The binder covers a largely helix-and-loop surface of an Abi family protein from Bacteroidota, where aromatic side chains and a short run of alanines lie among charged residues. The binder itself is a 94-residue minibinder. All structures and outcomes below are computed predictions, not measurements, and real binding may differ.

Target sequence: MISRTDFVAIDAEIIKAIDDTLNDLRVANQNDYALFLADGEYRKEYDNAAAGFNPNVIDYRMDRYKDASRLTFLSEFLSTFYAFPSTQQATDDNPQRLHMELMVYSHIWEAKPFLKKLHRLAHLNNGEQYVWDVNIPDMGKHDFIRNDIRKTFEDKGNNLFQIIKNGFHTSLRNAFAHAEYFFDTMNGNKRIILDNYNGEPWELQEITFDDWSKRFVYSALLSYHLLSLTHKHRTELIESTGTDLFQIKQPSKTNGFNFVWIKYTKEYDRFNFEQ

Starting binder sequence: GRKDFSSEELEEMVAELIAGKANPIKVVKKLSEDSVYKMIKILQEAVEKTDDEEKLKFILSVVIALIEDGAATDETMMMLDELRKKVQEKLEAQ

Predicted complex (target, then binder):
Amino acid sequence: MISRTDFVAIDAEIIKAIDDTLNDLRVANQNDYALFLADGEYRKEYDNAAAGFNPNVIDYRMDRYKDASRLTFLSEFLSTFYAFPSTQQATDDNPQRLHMELMVYSHIWEAKPFLKKLHRLAHLNNGEQYVWDVNIPDMGKHDFIRNDIRKTFEDKGNNLFQIIKNGFHTSLRNAFAHAEYFFDTMNGNKRIILDNYNGEPWELQEITFDDWSKRFVYSALLSYHLLSLTHKHRTELIESTGTDLFQIKQPSKTNGFNFVWIKYTKEYDRFNFEQ
Amino acid sequence: GRKDFSSEELEEMVAELIAGKANPIKVVKKLSEDSVYKMIKILQEAVEKTDDEEKLKFILSVVIALIEDGAATDETMMMLDELRKKVQEKLEAQ
Repeated sequence: MISRTDFVAIDAEIIKAIDDTLNDLRVANQNDYALFLADGEYRKEYDNAAAGFNPNVIDYRMDRYKDASRLTFLSEFLSTFYAFPSTQQATDDNPQRLHMELMVYSHIWEAKPFLKKLHRLAHLNNGEQYVWDVNIPDMGKHDFIRNDIRKTFEDKGNNLFQIIKNGFHTSLRNAFAHAEYFFDTMNGNKRIILDNYNGEPWELQEITFDDWSKRFVYSALLSYHLLSLTHKHRTELIESTGTDLFQIKQPSKTNGFNFVWIKYTKEYDRFNFEQ
Repeated sequence: GRKDFSSEELEEMVAELIAGKANPIKVVKKLSEDSVYKMIKILQEAVEKTDDEEKLKFILSVVIALIEDGAATDETMMMLDELRKKVQEKLEAQ
């Protein structure tokens, strides 16, 4: 279980960490801030098109549609199970909610759009150039999360390091993905047991329902607020920067990169390349 | 402004686009939502009828231009994404 007080505190912690990181980026480099909000991405499928298309695009409309769908799901899940009505100051240990949370948790930490956005934010926070083609490995995603994302935040002293550490654990993600767990409620126990896979014990072999609730909440709120606050920062872009035009480095097959302009149009909530 | 075009006009536009004789970005910016829907239907038929690699590459360029610069609705965006995948599958089978 998790109390309303702890949930509200974790929610505020995550909002602050993301907002502070985005505001620091805006102050340090408004062009990279705008590009992060514009979701610059290499589209490999565009390499097969006829000449004249740069496969590095911004504000890809299908990704925005998919992001809106994921945000709606997370909002509804949290509103259903973390509403804390006046008679309920903590979640109950409902086995169905806990079971659904294990599935949602695995989905969050397997989601390429979420991991790409975290990776880009970590490396921009570290003063690096924007990464258009984030290569999320099919195998070893846990090393990518720990080494390329979490450690990069840690090296800069960014509070998102601790938030990721509080949410993500390799043993939990792997055991849930393989359905190698069970709930132990015998003799007053309230814990999830992680089974041995192929005779090898997980590094973490059990977790209490209370500790699980905190890990899930860190993970779900991190995923939710990364999307929600990116959208908030888009809607406030012109007020916060004083401009709707930003010069960015777009990768180029011939020159490494080109300097190009992008424009934010508030009426359509859309970034476009300026011609 | 974007315009409504007849089916005959759109078939001529598609024929030129597939032959590489027109700029897909400039063409798709002229199309109303209704004309985008009609163009997608014409392109779907063209994809079914050909395995020619060069033609498929030009079709892919038109589909991408519609996704990026076209007057798409939620329905036509889904149709375009499905069509893009189909064209790419045929290209990869080459």

Initially, binder helix 4 lies against target Tyr46, Asn48 to Ala50, Phe53 and Tyr60. Helix 2 also meets Phe53, while helix 5 reaches target Glu45, Arg61 and Met62. Each step is compared with the template, the best design up to that point.

## Step 1: I67K and A72T

The I67K/A72T mutant looks like a setback in the prediction. In the template, Ile67 of helix 4 rests on target Tyr60, and the backbone of loop residue Ala72 hydrogen-bonds to target Arg61. The variant cannot be placed reliably, so its contacts are unknown. A charge at a hydrophobic contact or a branched residue in the loop could be responsible. Neither mutation is kept.

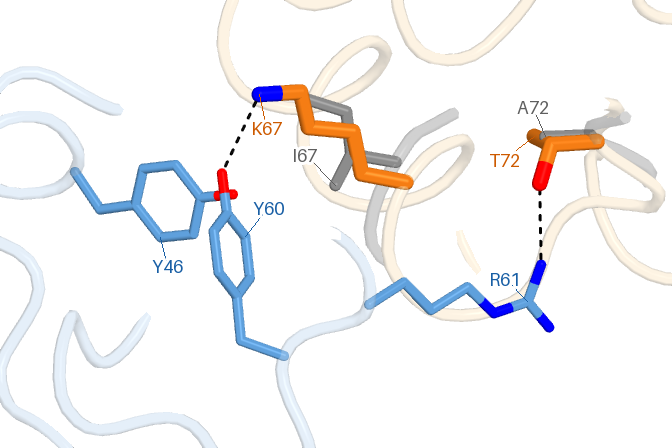
I67K and A72T near target Tyr46, Tyr60 and Arg61, with old side chains gray, new ones orange and target residues blue. These views use one predicted model apiece and draw its polar contacts as dashes; a bond that most other predictions lack is treated as absent in the text.

## Step 2: S61Y and L91P

The S61Y/L91P variant shows a loss of predicted affinity. Binder Ser61, in helix 4, hydrogen-bonds to the backbone of target Ala50 and touches Phe53, whereas Leu91 of helix 5 only grazes target Asn48. No dependable binding mode emerges. Tyrosine may be too large for the serine's place, and proline may disrupt its helix. The template is unchanged.

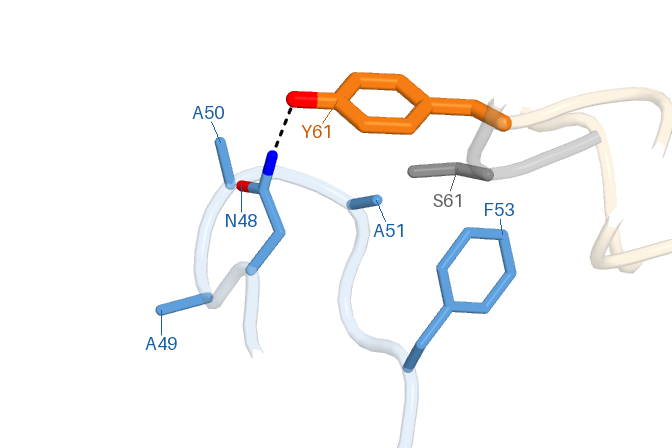
S61Y beside target Asn48 to Ala51 and Phe53.

## Step 3: A72M and D81L

If the binder takes on A72M and D81L, its engagement with the target is expected to be impaired. The mutations replace Ala72, whose backbone bonds to target Arg61, and Asp81 of helix 5, which lies against target Met62. Leucine might seem a natural partner for methionine, but the modelled complex is too uncertain to explain the result. Both mutations are dropped.

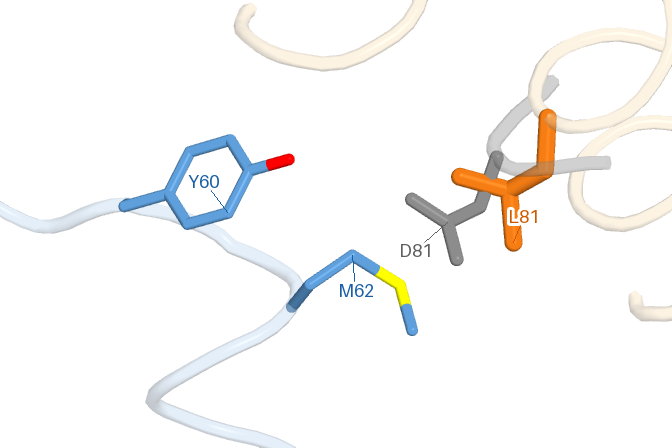
D81L with target Tyr60 and Met62.

## Step 4: G70A and A72L

The G70A/A72L mutant looks like a large improvement in predicted binding. In the binder loop, Ala70 only brushes target Arg61, as glycine does, while Leu72 packs against that arginine in place of the alanine's backbone hydrogen bond. Elsewhere, binder Arg84 gains a salt bridge to target Glu45, and binder Ser61 loses contact with target Phe53.

Leucine plausibly covers the aliphatic part of the arginine, and alanine may stiffen the loop, although their contributions cannot be separated. This variant becomes the template.

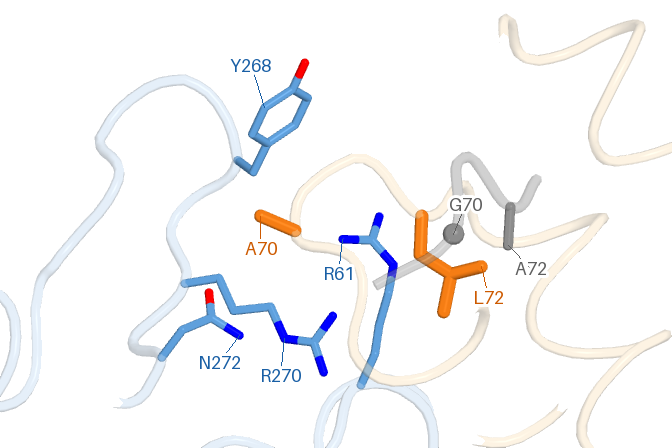
G70A and A72L near target Arg61, Tyr268, Arg270 and Asn272.

## Step 5: F58D and S61V

Introducing F58D and S61V gives a large loss of predicted affinity. In template helix 4, Phe58 leans on target Ala50, and Ser61 hydrogen-bonds to the backbone of target Ala50 and Ala51. The variant's position is unresolved, but valine lacks the hydroxyl for those bonds, and aspartate is probably a poor cover for an alanine methyl group. The template stands.

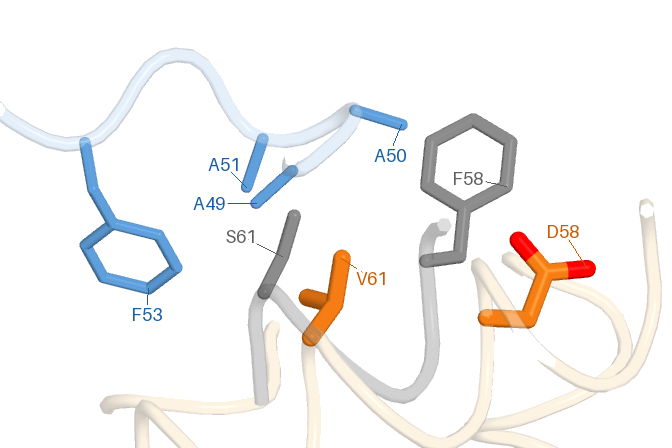
F58D and S61V beside target Ala49 to Ala51 and Phe53.

## Step 6: K57F and D81I

With K57F and D81I, engagement is expected to be severely impaired. Lys57 of binder helix 4 touches target Ala50 and shares a main-chain hydrogen bond with it, while binder Asp81 meets target Met62. No credible complex is obtained. As in step 3, a hydrophobic residue at position 81 accompanies a loss, which suggests a preference for aspartate, though neither step isolates it. The pair is discarded.

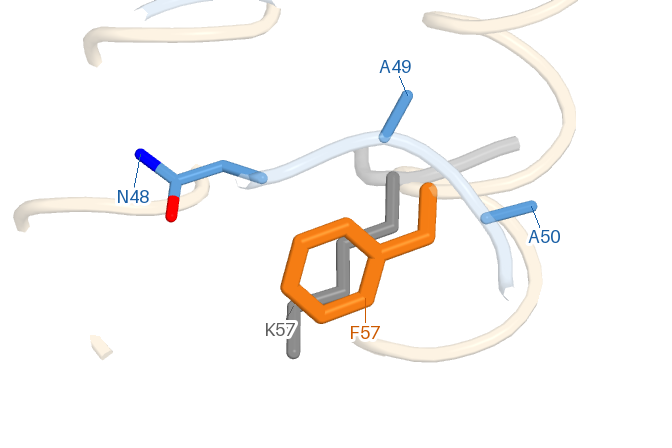
K57F with target Asn48, Ala49 and Ala50.

## Step 7: I25Y and I64M

The I25Y/I64M mutant looks like a major setback in the model. Binder Ile25 (helix 2) and Ile64 (helix 4) converge on target Phe53, and Ile64 also contacts target Tyr46. The variant has no well-defined placement. Compact isoleucines may fit these rings better than a bulky tyrosine or a flexible methionine, and both are retained.

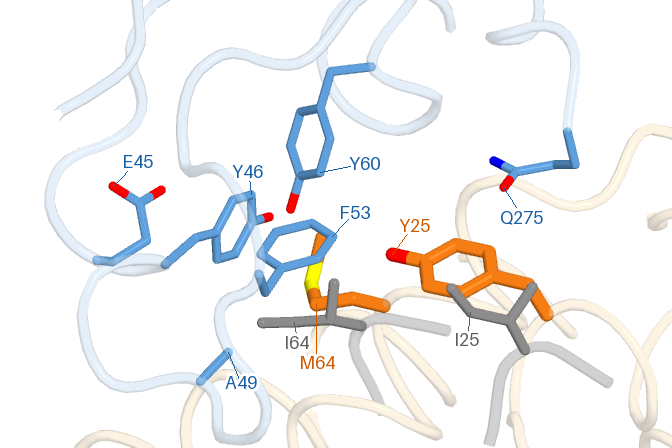
I25Y and I64M among target residues including Tyr46, Phe53 and Tyr60.

## Step 8: D69I and A71D

For D69I with A71D, predicted affinity falls. Neither Asp69, at the end of binder helix 4, nor loop residue Ala71 has a persistent target contact. After mutation, Ile69 skims target Arg61, Asp71 remains unengaged, and binder Arg84 gains a hydrogen bond to target Tyr60. These contacts do not account for the decline. The mutations are not carried forward.

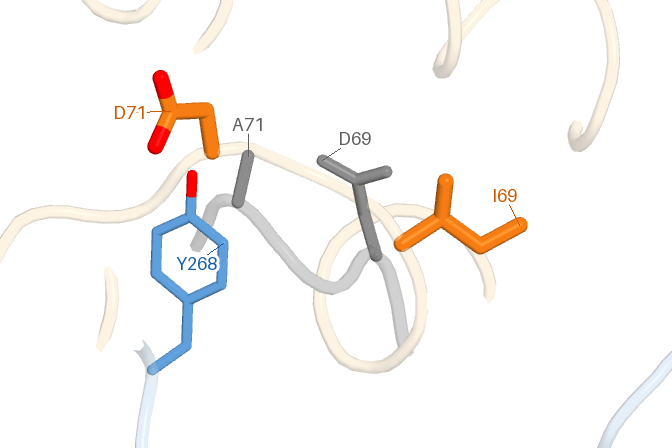
D69I and A71D with target Tyr268.

## Step 9: M77W and Q88R

If the binder acquires M77W and Q88R, its engagement is predicted to weaken sharply. In template helix 5, Met77 nestles among target Arg61, Met62 and Tyr65, and Gln88 lies against target Glu45. Arginine could in principle pair with that glutamate, but the variant's arrangement is too uncertain to tell. A rigid tryptophan may not fit where methionine can bend. The template is retained.

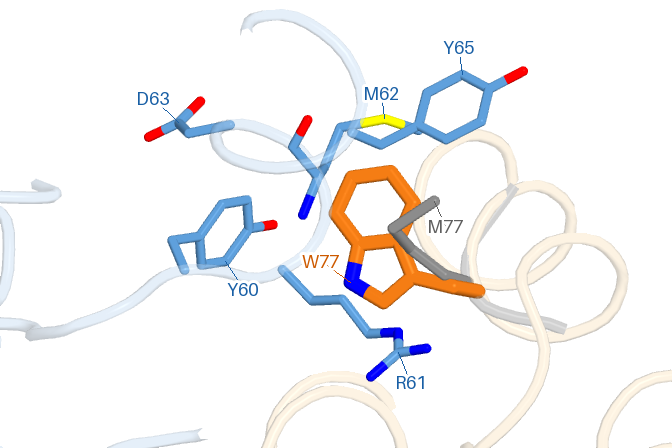
M77W near target Arg61, Met62 and Tyr65, with the variant superimposed on the template's pose.

## Step 10: L60I and R84H

The L60I/R84H mutant looks like a move backward in predicted binding. Leu60 of binder helix 4 contacts target Asn48 and Ala49, whereas isoleucine reaches only Ala49. In helix 5, His84 replaces the arginine's salt bridge to target Glu45 with a hydrogen bond and packing, and binder Gln88 loses contact with that glutamate. The packing lost at positions 60 and 88 may outweigh what histidine adds. Neither mutation is adopted.

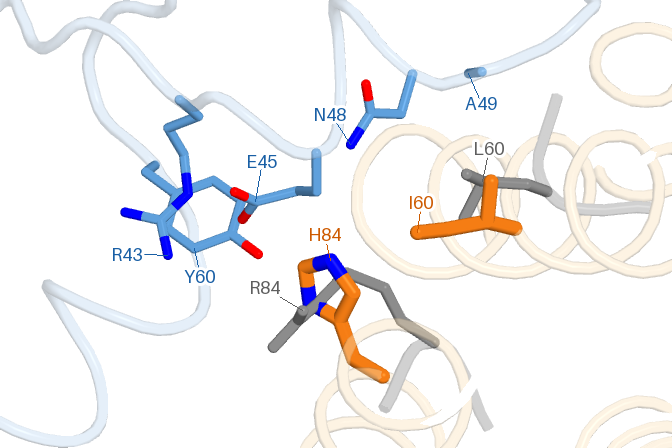
L60I and R84H with target Arg43, Glu45, Asn48, Ala49 and Tyr60.

## Step 11: S61I and Q88P

The S61I/Q88P variant shows a steep drop in predicted affinity. Isoleucine removes the binder hydroxyl that bonds to target Ala50 and Ala51, and proline may distort helix 5 where Gln88 meets target Glu45. The new contacts cannot be assigned. This loss, like those in steps 2 and 5, is consistent with a need for serine at position 61, although each involves a second mutation. The template stays.

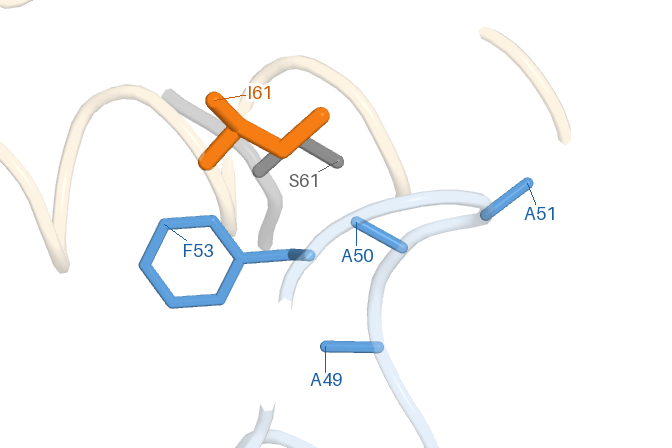
S61I beside target Ala49 to Ala51 and Phe53.

## Step 12: A70F and A71I

With A70F and A71I in the binder loop, engagement is expected to be greatly impaired. Phe70, despite its size, still only grazes target Arg61. Ile71 gains a contact with target Tyr268, but binder Leu72 no longer packs against Arg61. The added bulk may shift the loop, exchanging a valuable contact for a lesser one. Both alanines are kept.

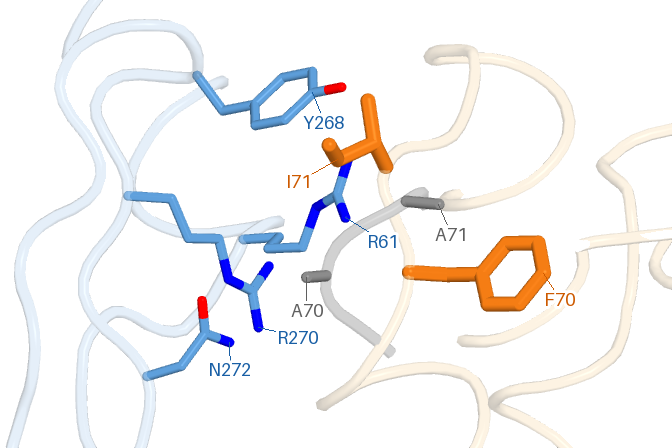
A70F and A71I near target Arg61, Tyr268, Arg270 and Asn272.

## Step 13: R84L and Q88L

The R84L/Q88L mutant looks like an improvement in the prediction. Template Arg84 forms a salt bridge with target Glu45 but also sits near the like charge of target Arg43. Leu84 lightly touches both, along with target Tyr60, and Leu88 maintains the glutamine's packing against Glu45. Binder Met77 loses contact with target Arg61.

Relief of repulsion and leucine's preference for helices may compensate for the lost bridge. Removing the arginine does not guarantee a gain, however, as step 10 shows. This variant becomes the template.

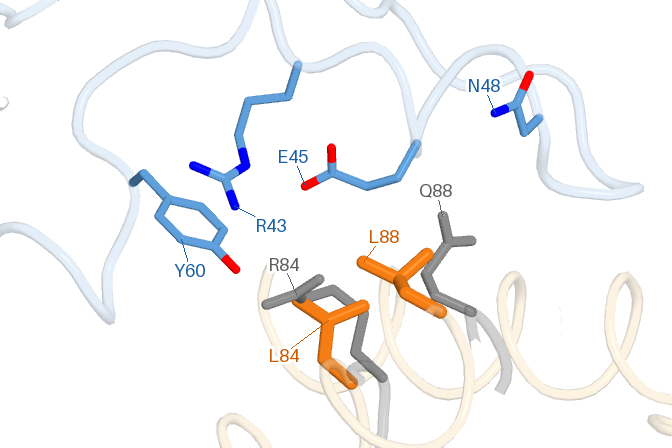
R84L and Q88L with target Arg43, Glu45, Asn48 and Tyr60.

## Step 14: L60K and I64Q

Combining L60K with I64Q brings a large loss of predicted affinity. In template helix 4, Leu60 covers target Asn48 and Ala49, and Ile64 meets target Tyr46 and Phe53. The model finds no convincing placement for the variant, plausibly because charged and polar groups are costly to bury there. The template is unchanged.

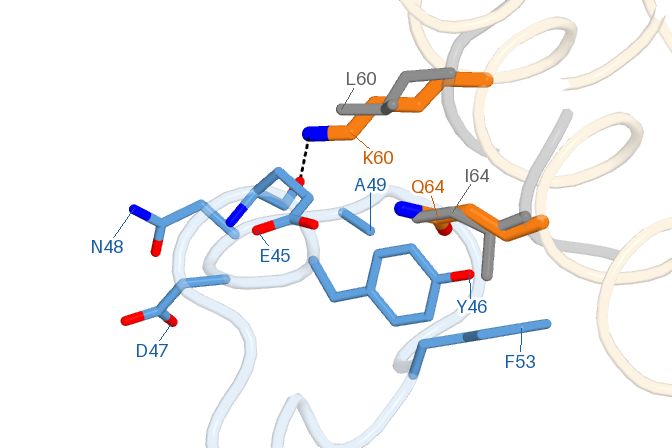
L60K and I64Q beside target Glu45 to Ala49 and Phe53.

## The resulting design

The best design is the step 13 variant, which carries G70A, A72L, R84L and Q88L and is predicted to bind far better than the start.

Final binder sequence: GRKDFSSEELEEMVAELIAGKANPIKVVKKLSEDSVYKMIKILQEAVEKTDDEEKLKFILSVVIALIEDAALTDETMMMLDELLKKVLEKLEAQ

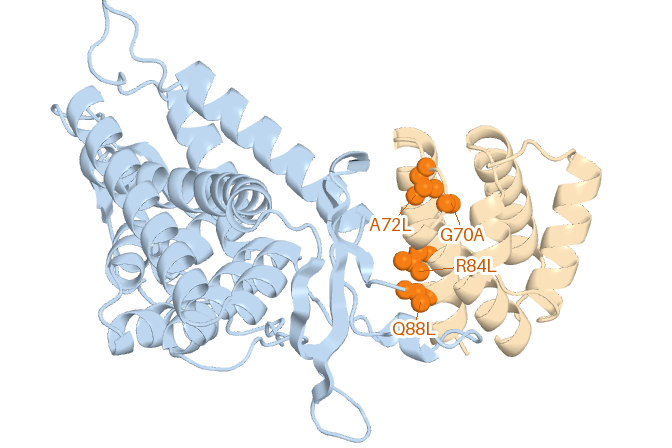
The whole final complex, with the target pale blue, the binder pale orange and side chains that differ from the start as orange spheres.

The predictions favor a hydrophobic center, with binder Ile25, Ile64 and Ile67 against the patch formed by target Phe53, Tyr46 and Tyr60. Along target Asn48 to Ala51, they favor packing by binder Phe58 and Leu60, with hydrogen bonds from the small Ser61 side chain and the Lys57 backbone. Around target Arg61, they favor a small residue at binder position 70 together with leucine at 72. Nearby, the binder's flexible Met77 covers target Met62 and Tyr65.

Acidic binder residues complete the modelled interface, with Glu68 pairing with target Arg270 and Asp81 with target Lys66. Near target Arg43 and Glu45, leucines at binder positions 84 and 88 are preferred as a pair. Because all mutations come in pairs, single-position preferences remain inferences. With that limit, the predictions favor avoiding polar replacements in the hydrophobic center, larger residues at position 61, bulky aromatics at 70 and 77, hydrophobic residues at 81, and proline in helix 5.